Student: The surface this antibody Fv covers is a lysine-rich patch of helix, loop and strand on KhpA, a bacterial RNA-binding protein.

The target reads: MKELASYLAKNLVDAPDQVEVSSAEDEHSVRVTVRVADPDKGKIIGKQGKVIKAIRAVVGIAAAKSDRKVMLDLE

The starting binder reads: VH: QVQLVQSGSELKKPGASVRISCKASGYTSTYYEINWVRQAPGQGLEWMGWINVHTGELTYAQAFTGRFVFSLDTSVNTAYLQINSLEAGDTAVYYCARKDLLSMNGDVYWGQGTLVTVSS VL: QSALTQPPSASGSPGQSVTISCTGTSSNIGGGDFVSWYQQHPGSAPKLIIYEVSKRPSGVPDRFSGSKSGNTASLTVSGLQAEDEADYYCSSPADDDGTVFGGGTKLTVL

A model of the two together, with the target as the first chain:
């Protein structure tokens, strides 16, 4: 989950060296936290939230293979 | 809890201008857009456009690319809709709606609406 | 602007189910999964009841359900109650920059 989210974020932003991704596991879920440079937040979110929804969908499918629910947030 | 409070109703003559305010309070999300929606008396909802409160990026619906101006004052968490050269057809309730772009719960919060009446 | 077509009215008796359709095109309803439904009581602001085709916000009863097939989204209200009498609007992204609403459906509970 963490590596996939990091790969996606780094390929979407102008400052990939400022991308930080952390994860924390809960009982039935994985919380993934993505940090990017402030000017890059719009690239992760996209118009009407379309990009962040797509990122969540891809990471969510990967998490479902492990019977886990993912919660992905941008700080 | 997020609340959007709009300015009060307005009675205007044709040719005047009006500015509607939409102030956000409560739990403030870190990334959202303000949508403006018009509803003429007895009619449906009409999307006017949006403004991203963090970037200032905006889009007007094609029908609203002239006399309608979106703006922000982030120091007071307030979005504005200005309508210039008012016409009788501008009589409507105007809503602001906050769409949190990071929410996984699809949260959309609506102001109470501002009635603008344009009569000669 | 792309129009989303809804029936102007719908009705049902208490306890019954009613389905409201919202038909668009491949460039809006058919192009993704960002369909929303709003409920509006007279004199009040709209309230989100369905997002992303079929998801309910917290606090919305599960008797409200949404689905989509091709270019048509559907809202189903089961176990009708008097408080469900309201106007209902679908919404979808239109093109890269826009959003559209349906014309609205007045639901009457008989």
């Amino acid at each position: 989950m963490k590596e996939l989210a990091s790969y996606l974020a780094k390929n979407l932003v102008d400052a990939p060296d400022q991308v930080e991704v952390s994860s924390a596991e809960d009982e039935h879920s994985v919380r993934v936290t993505v940090r990017v440079a402030d000017p890059d937040k719009g690239k992760i979110i996209g118009k009407q939230g379309k990009v962040i929804k797509a990122i969540r969908a891809v990471v969510g499918i990967a998490a479902a293979k492990s019977d886990r629910k993912v919660m992905l947030d941008l700080e | 809890q997020v609340q959007l409070v709009q300015s009060g109703s307005e009675l205007k003559k044709p040719g005047a201008s009006v500015r509607i305010s939409c102030k956000a309070s409560g739990y403030t999300s870190t990334y959202y857009e303000i949508n403006w929606v018009r509803q003429a008396p007895g009619q449906g909802l009409e999307w006017m456009g949006w403004i991203n409160v963090h970037t200032g990026e905006l889009t007007y619906a094609q029908a609203f690319t002239g006399r309608f101006v979106f703006s922000l004052d982030t120091s007071v968490n307030t979005a504005y809709l200005q309508i210039n050269s008012l016409e009788a057809g501008d009589t409507a309730v105007y809503y602001c709606a906050r769409k949190d772009l990071l929410s996984m719960n699809g949260d959309v919060y609506w102001g109470q609406g501002t009635l603008v009446t344009v009569s000669s | 602007q792309s129009a989303l077509t809804q029936p102007p009215s719908a009705s049902g008796s208490p306890g019954q189910s009613v389905t409201i359709s919202c038909t668009g095109t491949s460039s809006n309803i058919g192009g993704g999964d960002f369909v929303s439904w709003y409920q509006q009581h007279p004199g009040s602001a709209p309230k989100l009841i369905i997002y992303e085709v079929s998801k309910r916000p917290s606090g919305v009863p599960d008797r409200f359900s949404g689905s989509k097939s091709g270019n048509t989204a559907s809202l189903t209200v089961s176990g009708l109650q008097a408080e469900d009498e309201a106007d209902y609007y679908c919404s979808s992204p239109a093109d890269d920059d826009g959003t559209v609403f349906g014309g609205g459906t007045k639901l009457t509970v008989l």

How do they meet?

Tutor: All structures and binding effects here come from prediction, not from experiment. H: and L: mark the binder's heavy and light chains, each numbered sequentially, and unprefixed residues are the target's. Heavy-chain side chains rest against I45, Q48, R56, M71 and L74, while acidic residues pair with K47 and K53. Each mutant is compared with the parent sequence, the best design so far.

Student: What does H:M104A do?

Tutor: The predicted effect is negative. The methionine, in CDR-H3, lies against R56 and M71. Alanine has much less reach, which may matter here, but the mutant has no reliable pose to inspect.

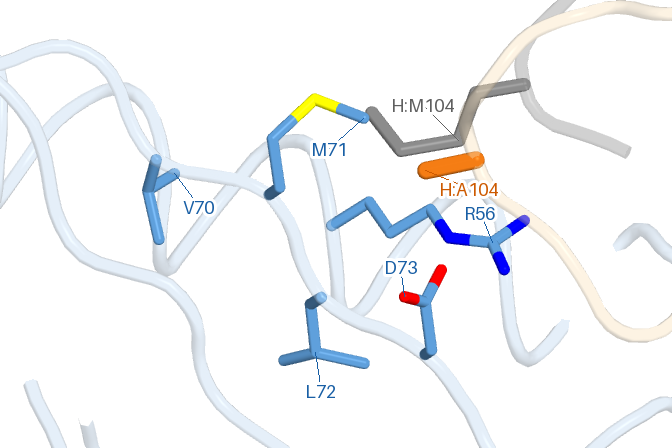
H:M104A near R56, M71 and D73, with the old side chain gray, the new one orange and target residues blue. Throughout, dashed lines are the polar contacts of just the one model drawn; the discussion ignores those that don't recur across predictions.

Student: And H:Y31R, in CDR-H1?

Tutor: It is expected to hurt. The tyrosine leans on I45, and arginine replaces that ring with a flexible positive side chain, perhaps unwelcome on a basic surface. The new placement is uncertain.

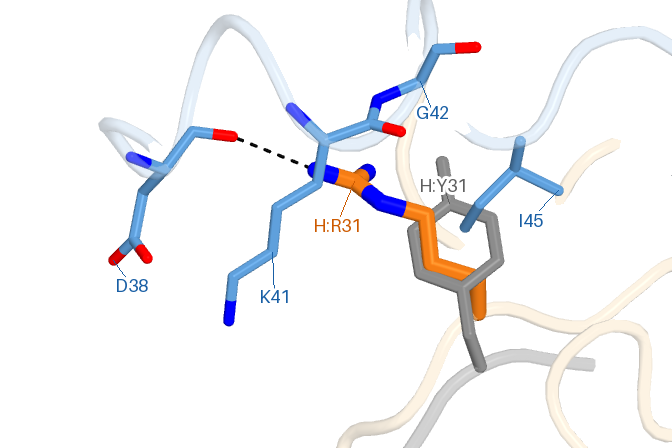
H:Y31R beside K41, G42 and I45.

Student: What about H:Y31S/H:E57F/H:L102I/L:D33F?

Tutor: That is inferior by the score. It removes the acids paired with K47 and K53, shrinks the side chain on I45, and reshapes the leucine touching I45 and L74. With no dependable pose, I cannot single out a cause.

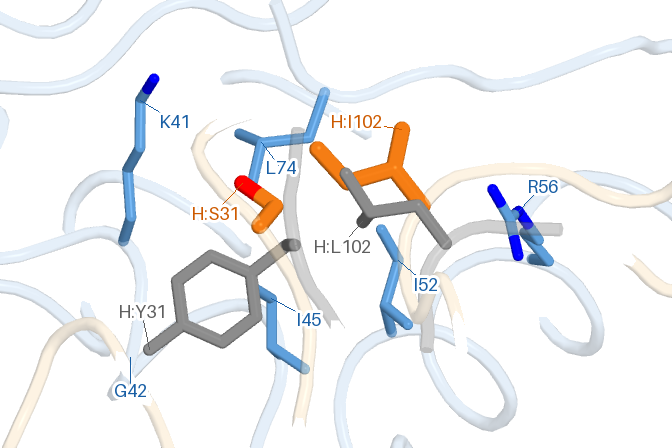
H:L102I and H:Y31S with I45, R56 and L74.

Student: How does L:D33L/L:D97S fare?

Tutor: It is predicted to bind more weakly. These aspartates form salt bridges with K53 and K47 respectively, which neutral side chains cannot do. Either loss might matter, and the complex is too uncertain to say which.

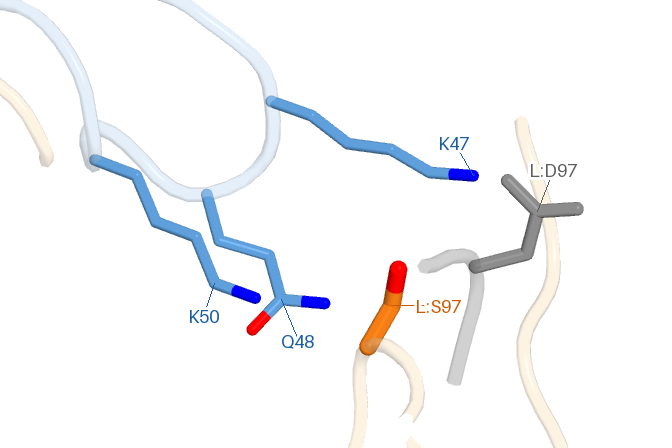
L:D97S near K47, Q48 and K50.

Student: Suppose the pair is H:Y31R/L:D97S.

Tutor: The predicted effect is negative, again without a trustworthy pose. The ring on I45 and an acid on K47 both go. Since H:Y31R is unfavorable alone, this says little about the serine.

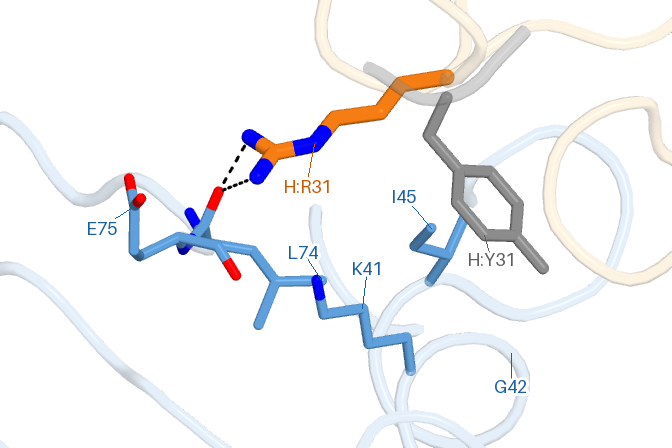
H:Y31R with K41, G42 and I45.

Student: What of L:E52Q, in CDR-L2?

Tutor: The swap is expected to hurt. The glutamate lies along K53 and forms a salt bridge with it. Glutamine keeps the shape without the charge, suggesting that charge matters in this parent, though the mutant's contacts are unresolved.

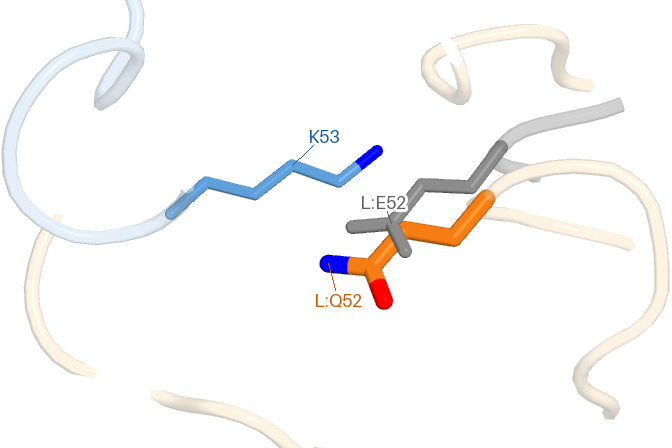
L:E52Q next to K53.

Student: And H:M104F/L:F34Y?

Tutor: Inferior by the score. A rigid ring replaces the methionine on R56 and M71, and the phenylalanine against K50 and K53 gains a hydroxyl. No clear pose emerges to explain the result, and the starting sequence remains the parent.

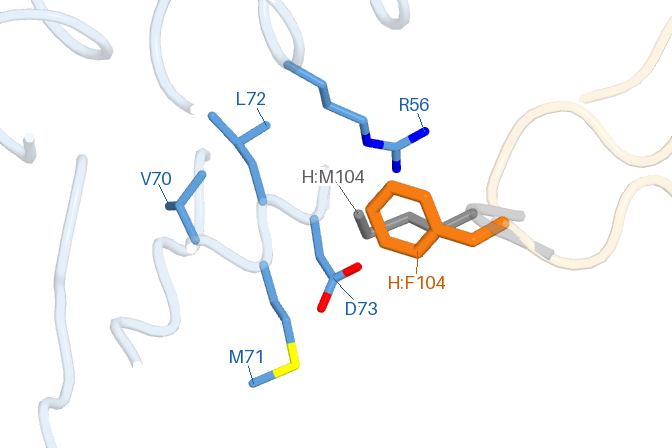
H:M104F beside R56, M71 and D73.

Student: What happens with L:P93D/L:G98K, in CDR-L3?

Tutor: The predicted effect is strongly positive, and this becomes the parent sequence. The proline touches K50, whereas the aspartate settles against Q48. The glycine's backbone hydrogen bond to Q48 gives way to a glancing contact from lysine. Elsewhere, H:E33 now meets Q48 and hydrogen-bonds to its backbone, and H:W50 reaches K47. L:F34 leaves K50, and L:E52 loses its salt bridge with K53. The gain may come from reseating the binder around the target's loop, but neither swap can take sole credit.

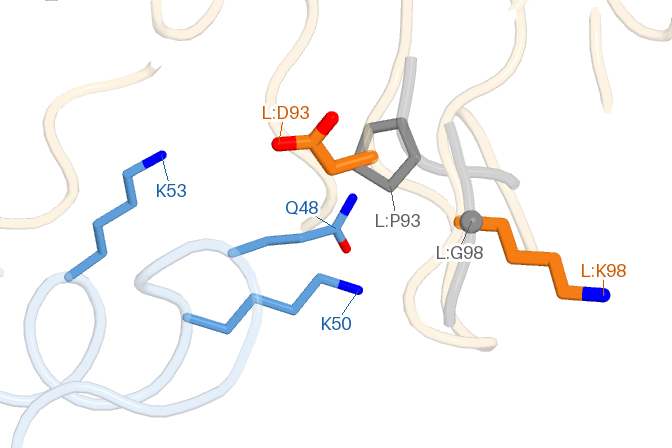
L:P93D and L:G98K with Q48, K50 and K53.

Student: How about H:K99E/H:L102E/H:S103R/H:M104A, all in CDR-H3?

Tutor: This mutant is predicted to bind more tightly, so all four swaps carry forward. H:K99 has no stable contact, but H:E99 forms a salt bridge with K53. H:E102 gives up leucine's packing on I45 and L74, keeps the backbone hydrogen bond to R56, and bonds backbone to backbone with L74. H:R103 rests on D73, where serine only grazes R56. H:A104 still touches R56 and M71, and its backbone bonds to D73.

Nearby, H:Y31 gains G42 and the H:L101 backbone bonds to R56, while L:D93 leaves Q48. Charge pairing and a closer fit to the target's strand plausibly both contribute. H:M104A is unfavorable alone in the starting sequence, so its effect may depend on its neighbors.

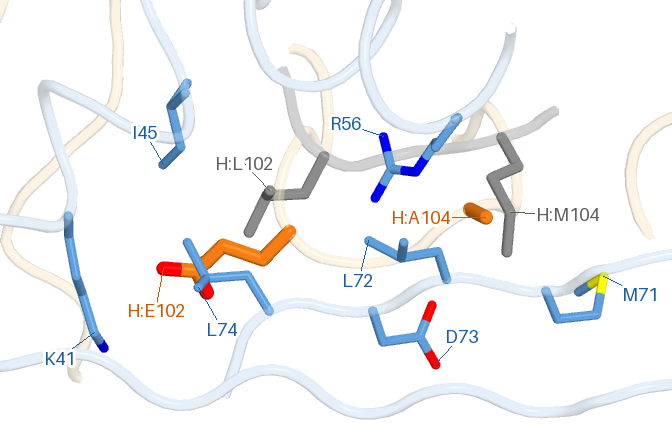
H:L102E and H:M104A near R56, M71, D73 and L74.

Student: What comes of H:Y31F/H:L101I/L:D93T/L:D97H?

Tutor: It is expected to hurt badly. H:F31 loses tyrosine's steady hold on G42 and I45, and H:I101 keeps I45 and G49 but misses Q48. L:T93 shifts from brushing K53 to touching K50. L:H97 also touches K50, without aspartate's salt bridges to K47 and K50. Looser packing and two fewer acids could both be responsible.

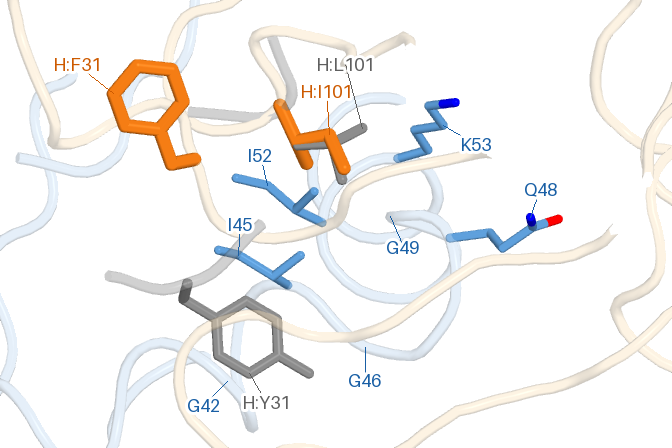
H:L101I and H:Y31F with G42, I45, Q48 and G49.

Student: And H:E33Q/H:E99K?

Tutor: Far inferior by the score. The hydrogen bond from H:E33 to the Q48 backbone and the salt bridge from H:E99 to K53 both vanish, and the replacements merely skim Q48. H:W50 slips off K47, and H:L101 off Q48 and G49. New contacts, H:E102 with K41 and L:F34 with K50, apparently do not compensate. At least one of these glutamates seems to anchor the binder.

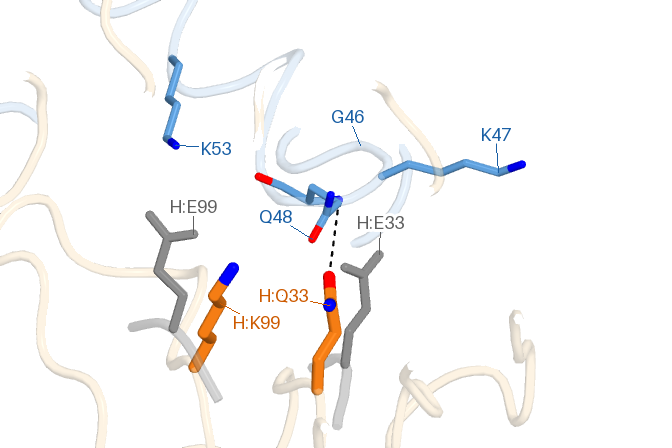
H:E33Q and H:E99K near K47, Q48 and K53.

Student: What does L:D97S do by itself?

Tutor: The predicted effect is about neutral, and the parent stays. Serine still touches K47 but loses the salt bridges to K47 and K50. Those appear dispensable in this parent, perhaps because water competes well for such charges.

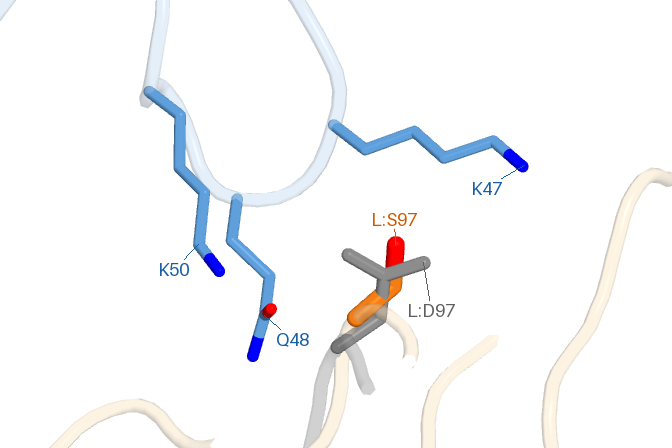
L:D97S beside K47, Q48 and K50.

Student: How does H:Y31E/H:W50F/H:L101A/L:T99S compare?

Tutor: It is predicted to bind much more weakly. H:E31 still meets G42 and I45, and L:S99 preserves threonine's hydrogen bond to Q48. H:F50 keeps Q48 but loses K47. H:A101 retains its backbone bond to R56 while losing all of leucine's packing on I45, Q48 and G49. That gap is a plausible cause, though the swaps are not separated.

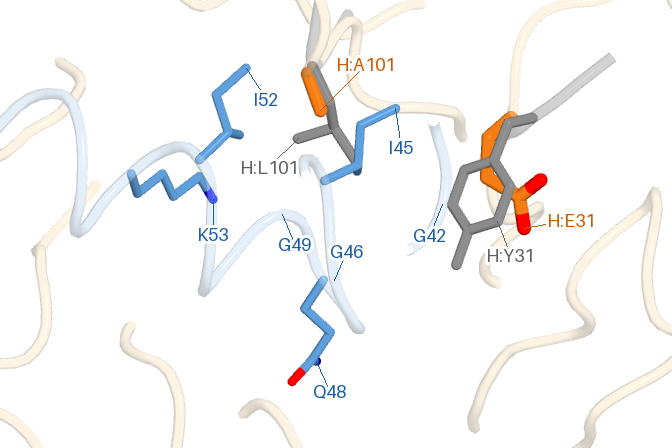
H:L101A and H:Y31E with G42, I45, Q48 and G49.

Student: And H:R103N/H:A104L/L:D93Q/L:D97A?

Tutor: The predicted effect is strongly negative. H:N103 has only faint contact with R56 and D73, where arginine sits against D73. H:L104 keeps alanine's contacts. L:Q93 turns from K53 to bond with the Q48 backbone, and L:A97 trades its lysine salt bridges for contact with Q48. H:E33 and H:N35 add hydrogen bonds to Q48, and H:E102 pairs with K41. With so many gains, the contacts do not readily explain a drop this large.

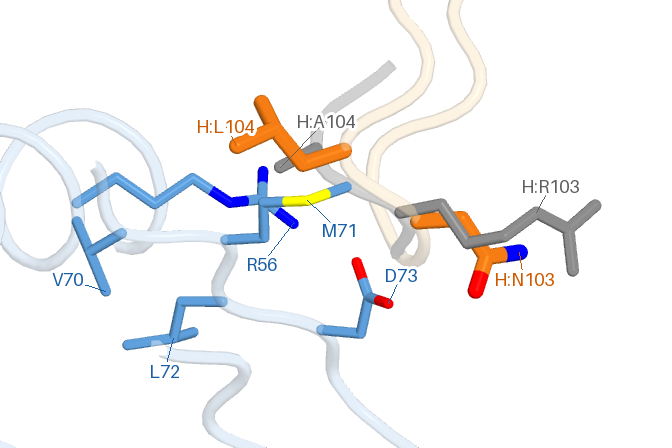
H:A104L and H:R103N near R56, M71 and D73.

Student: What about H:L101Y?

Tutor: It is superior by the score and becomes the parent sequence. Tyrosine keeps leucine's contacts with I45, Q48 and G49 and the backbone bond to R56, and it also reaches K53, though H:W50 loses K47. The broad ring probably suits the flat surface left by glycine and the hydrocarbon stem of lysine. As a lone swap, it earns the credit.

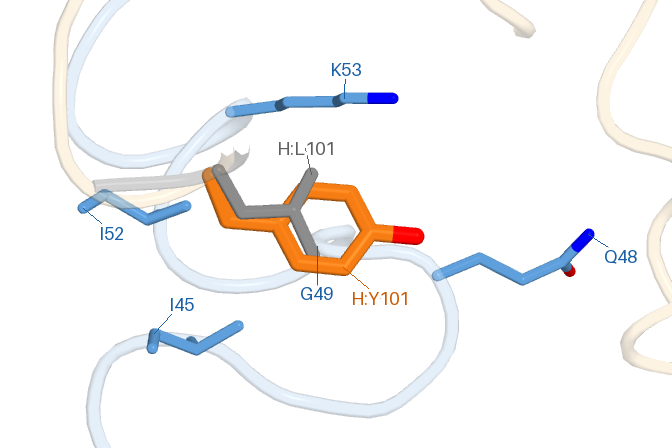
H:L101Y with I45, Q48, G49 and K53.

Student: And L:F34Y, in CDR-L1?

Tutor: Predicted binding is essentially unchanged, so phenylalanine stays. Either ring lies against K53, and the hydroxyl finds no new partner.

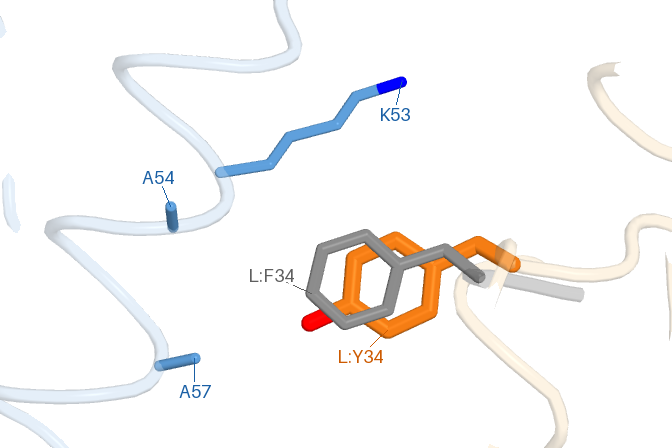
L:F34Y beside K53, A54 and A57.

Student: Which design is best overall?

Tutor: The one carrying L:P93D/L:G98K, H:K99E/H:L102E/H:S103R/H:M104A and H:L101Y. It is far superior to the start by the score, and its interface is modelled with confidence.

Its sequence is: VH: QVQLVQSGSELKKPGASVRISCKASGYTSTYYEINWVRQAPGQGLEWMGWINVHTGELTYAQAFTGRFVFSLDTSVNTAYLQINSLEAGDTAVYYCAREDYERANGDVYWGQGTLVTVSS VL: QSALTQPPSASGSPGQSVTISCTGTSSNIGGGDFVSWYQQHPGSAPKLIIYEVSKRPSGVPDRFSGSKSGNTASLTVSGLQAEDEADYYCSSDADDDKTVFGGGTKLTVL

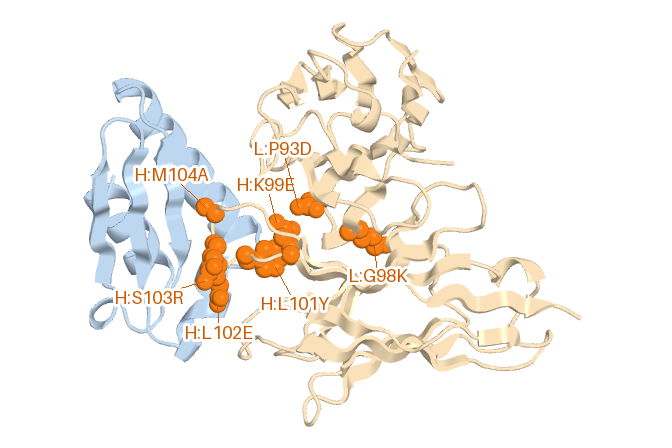
The whole final complex, with the target pale blue, the binder pale orange and side chains that differ from the start as orange spheres.

Student: So what does this target want from a binder?

Tutor: The predictions favor a large side chain at H:101, with tyrosine the best of those tried, covering I45, Q48, G49 and K53. They also favor keeping H:Y31 over G42, I45 and G46. Around K53 they favor acids, with H:E99 and L:D93 both forming salt bridges in the final model. Q48 takes hydrogen bonds from H:E33, L:T99 and the L:K98 backbone, with H:W50 alongside, and H:E57 pairs with K47. At the strand, H:E102 and H:A104 bond through their backbones to L74 and D73, while H:R103 rests on D73. Many of these preferences come from grouped swaps, so individual shares remain uncertain.

L:97 tolerates serine in the improved interface, and L:34 accepts phenylalanine or tyrosine. The predictions argue against arginine at H:31 and against removing the H:33 and H:99 acids together. More tentatively, they argue against shrinking H:101, which leaves the middle of the patch uncovered.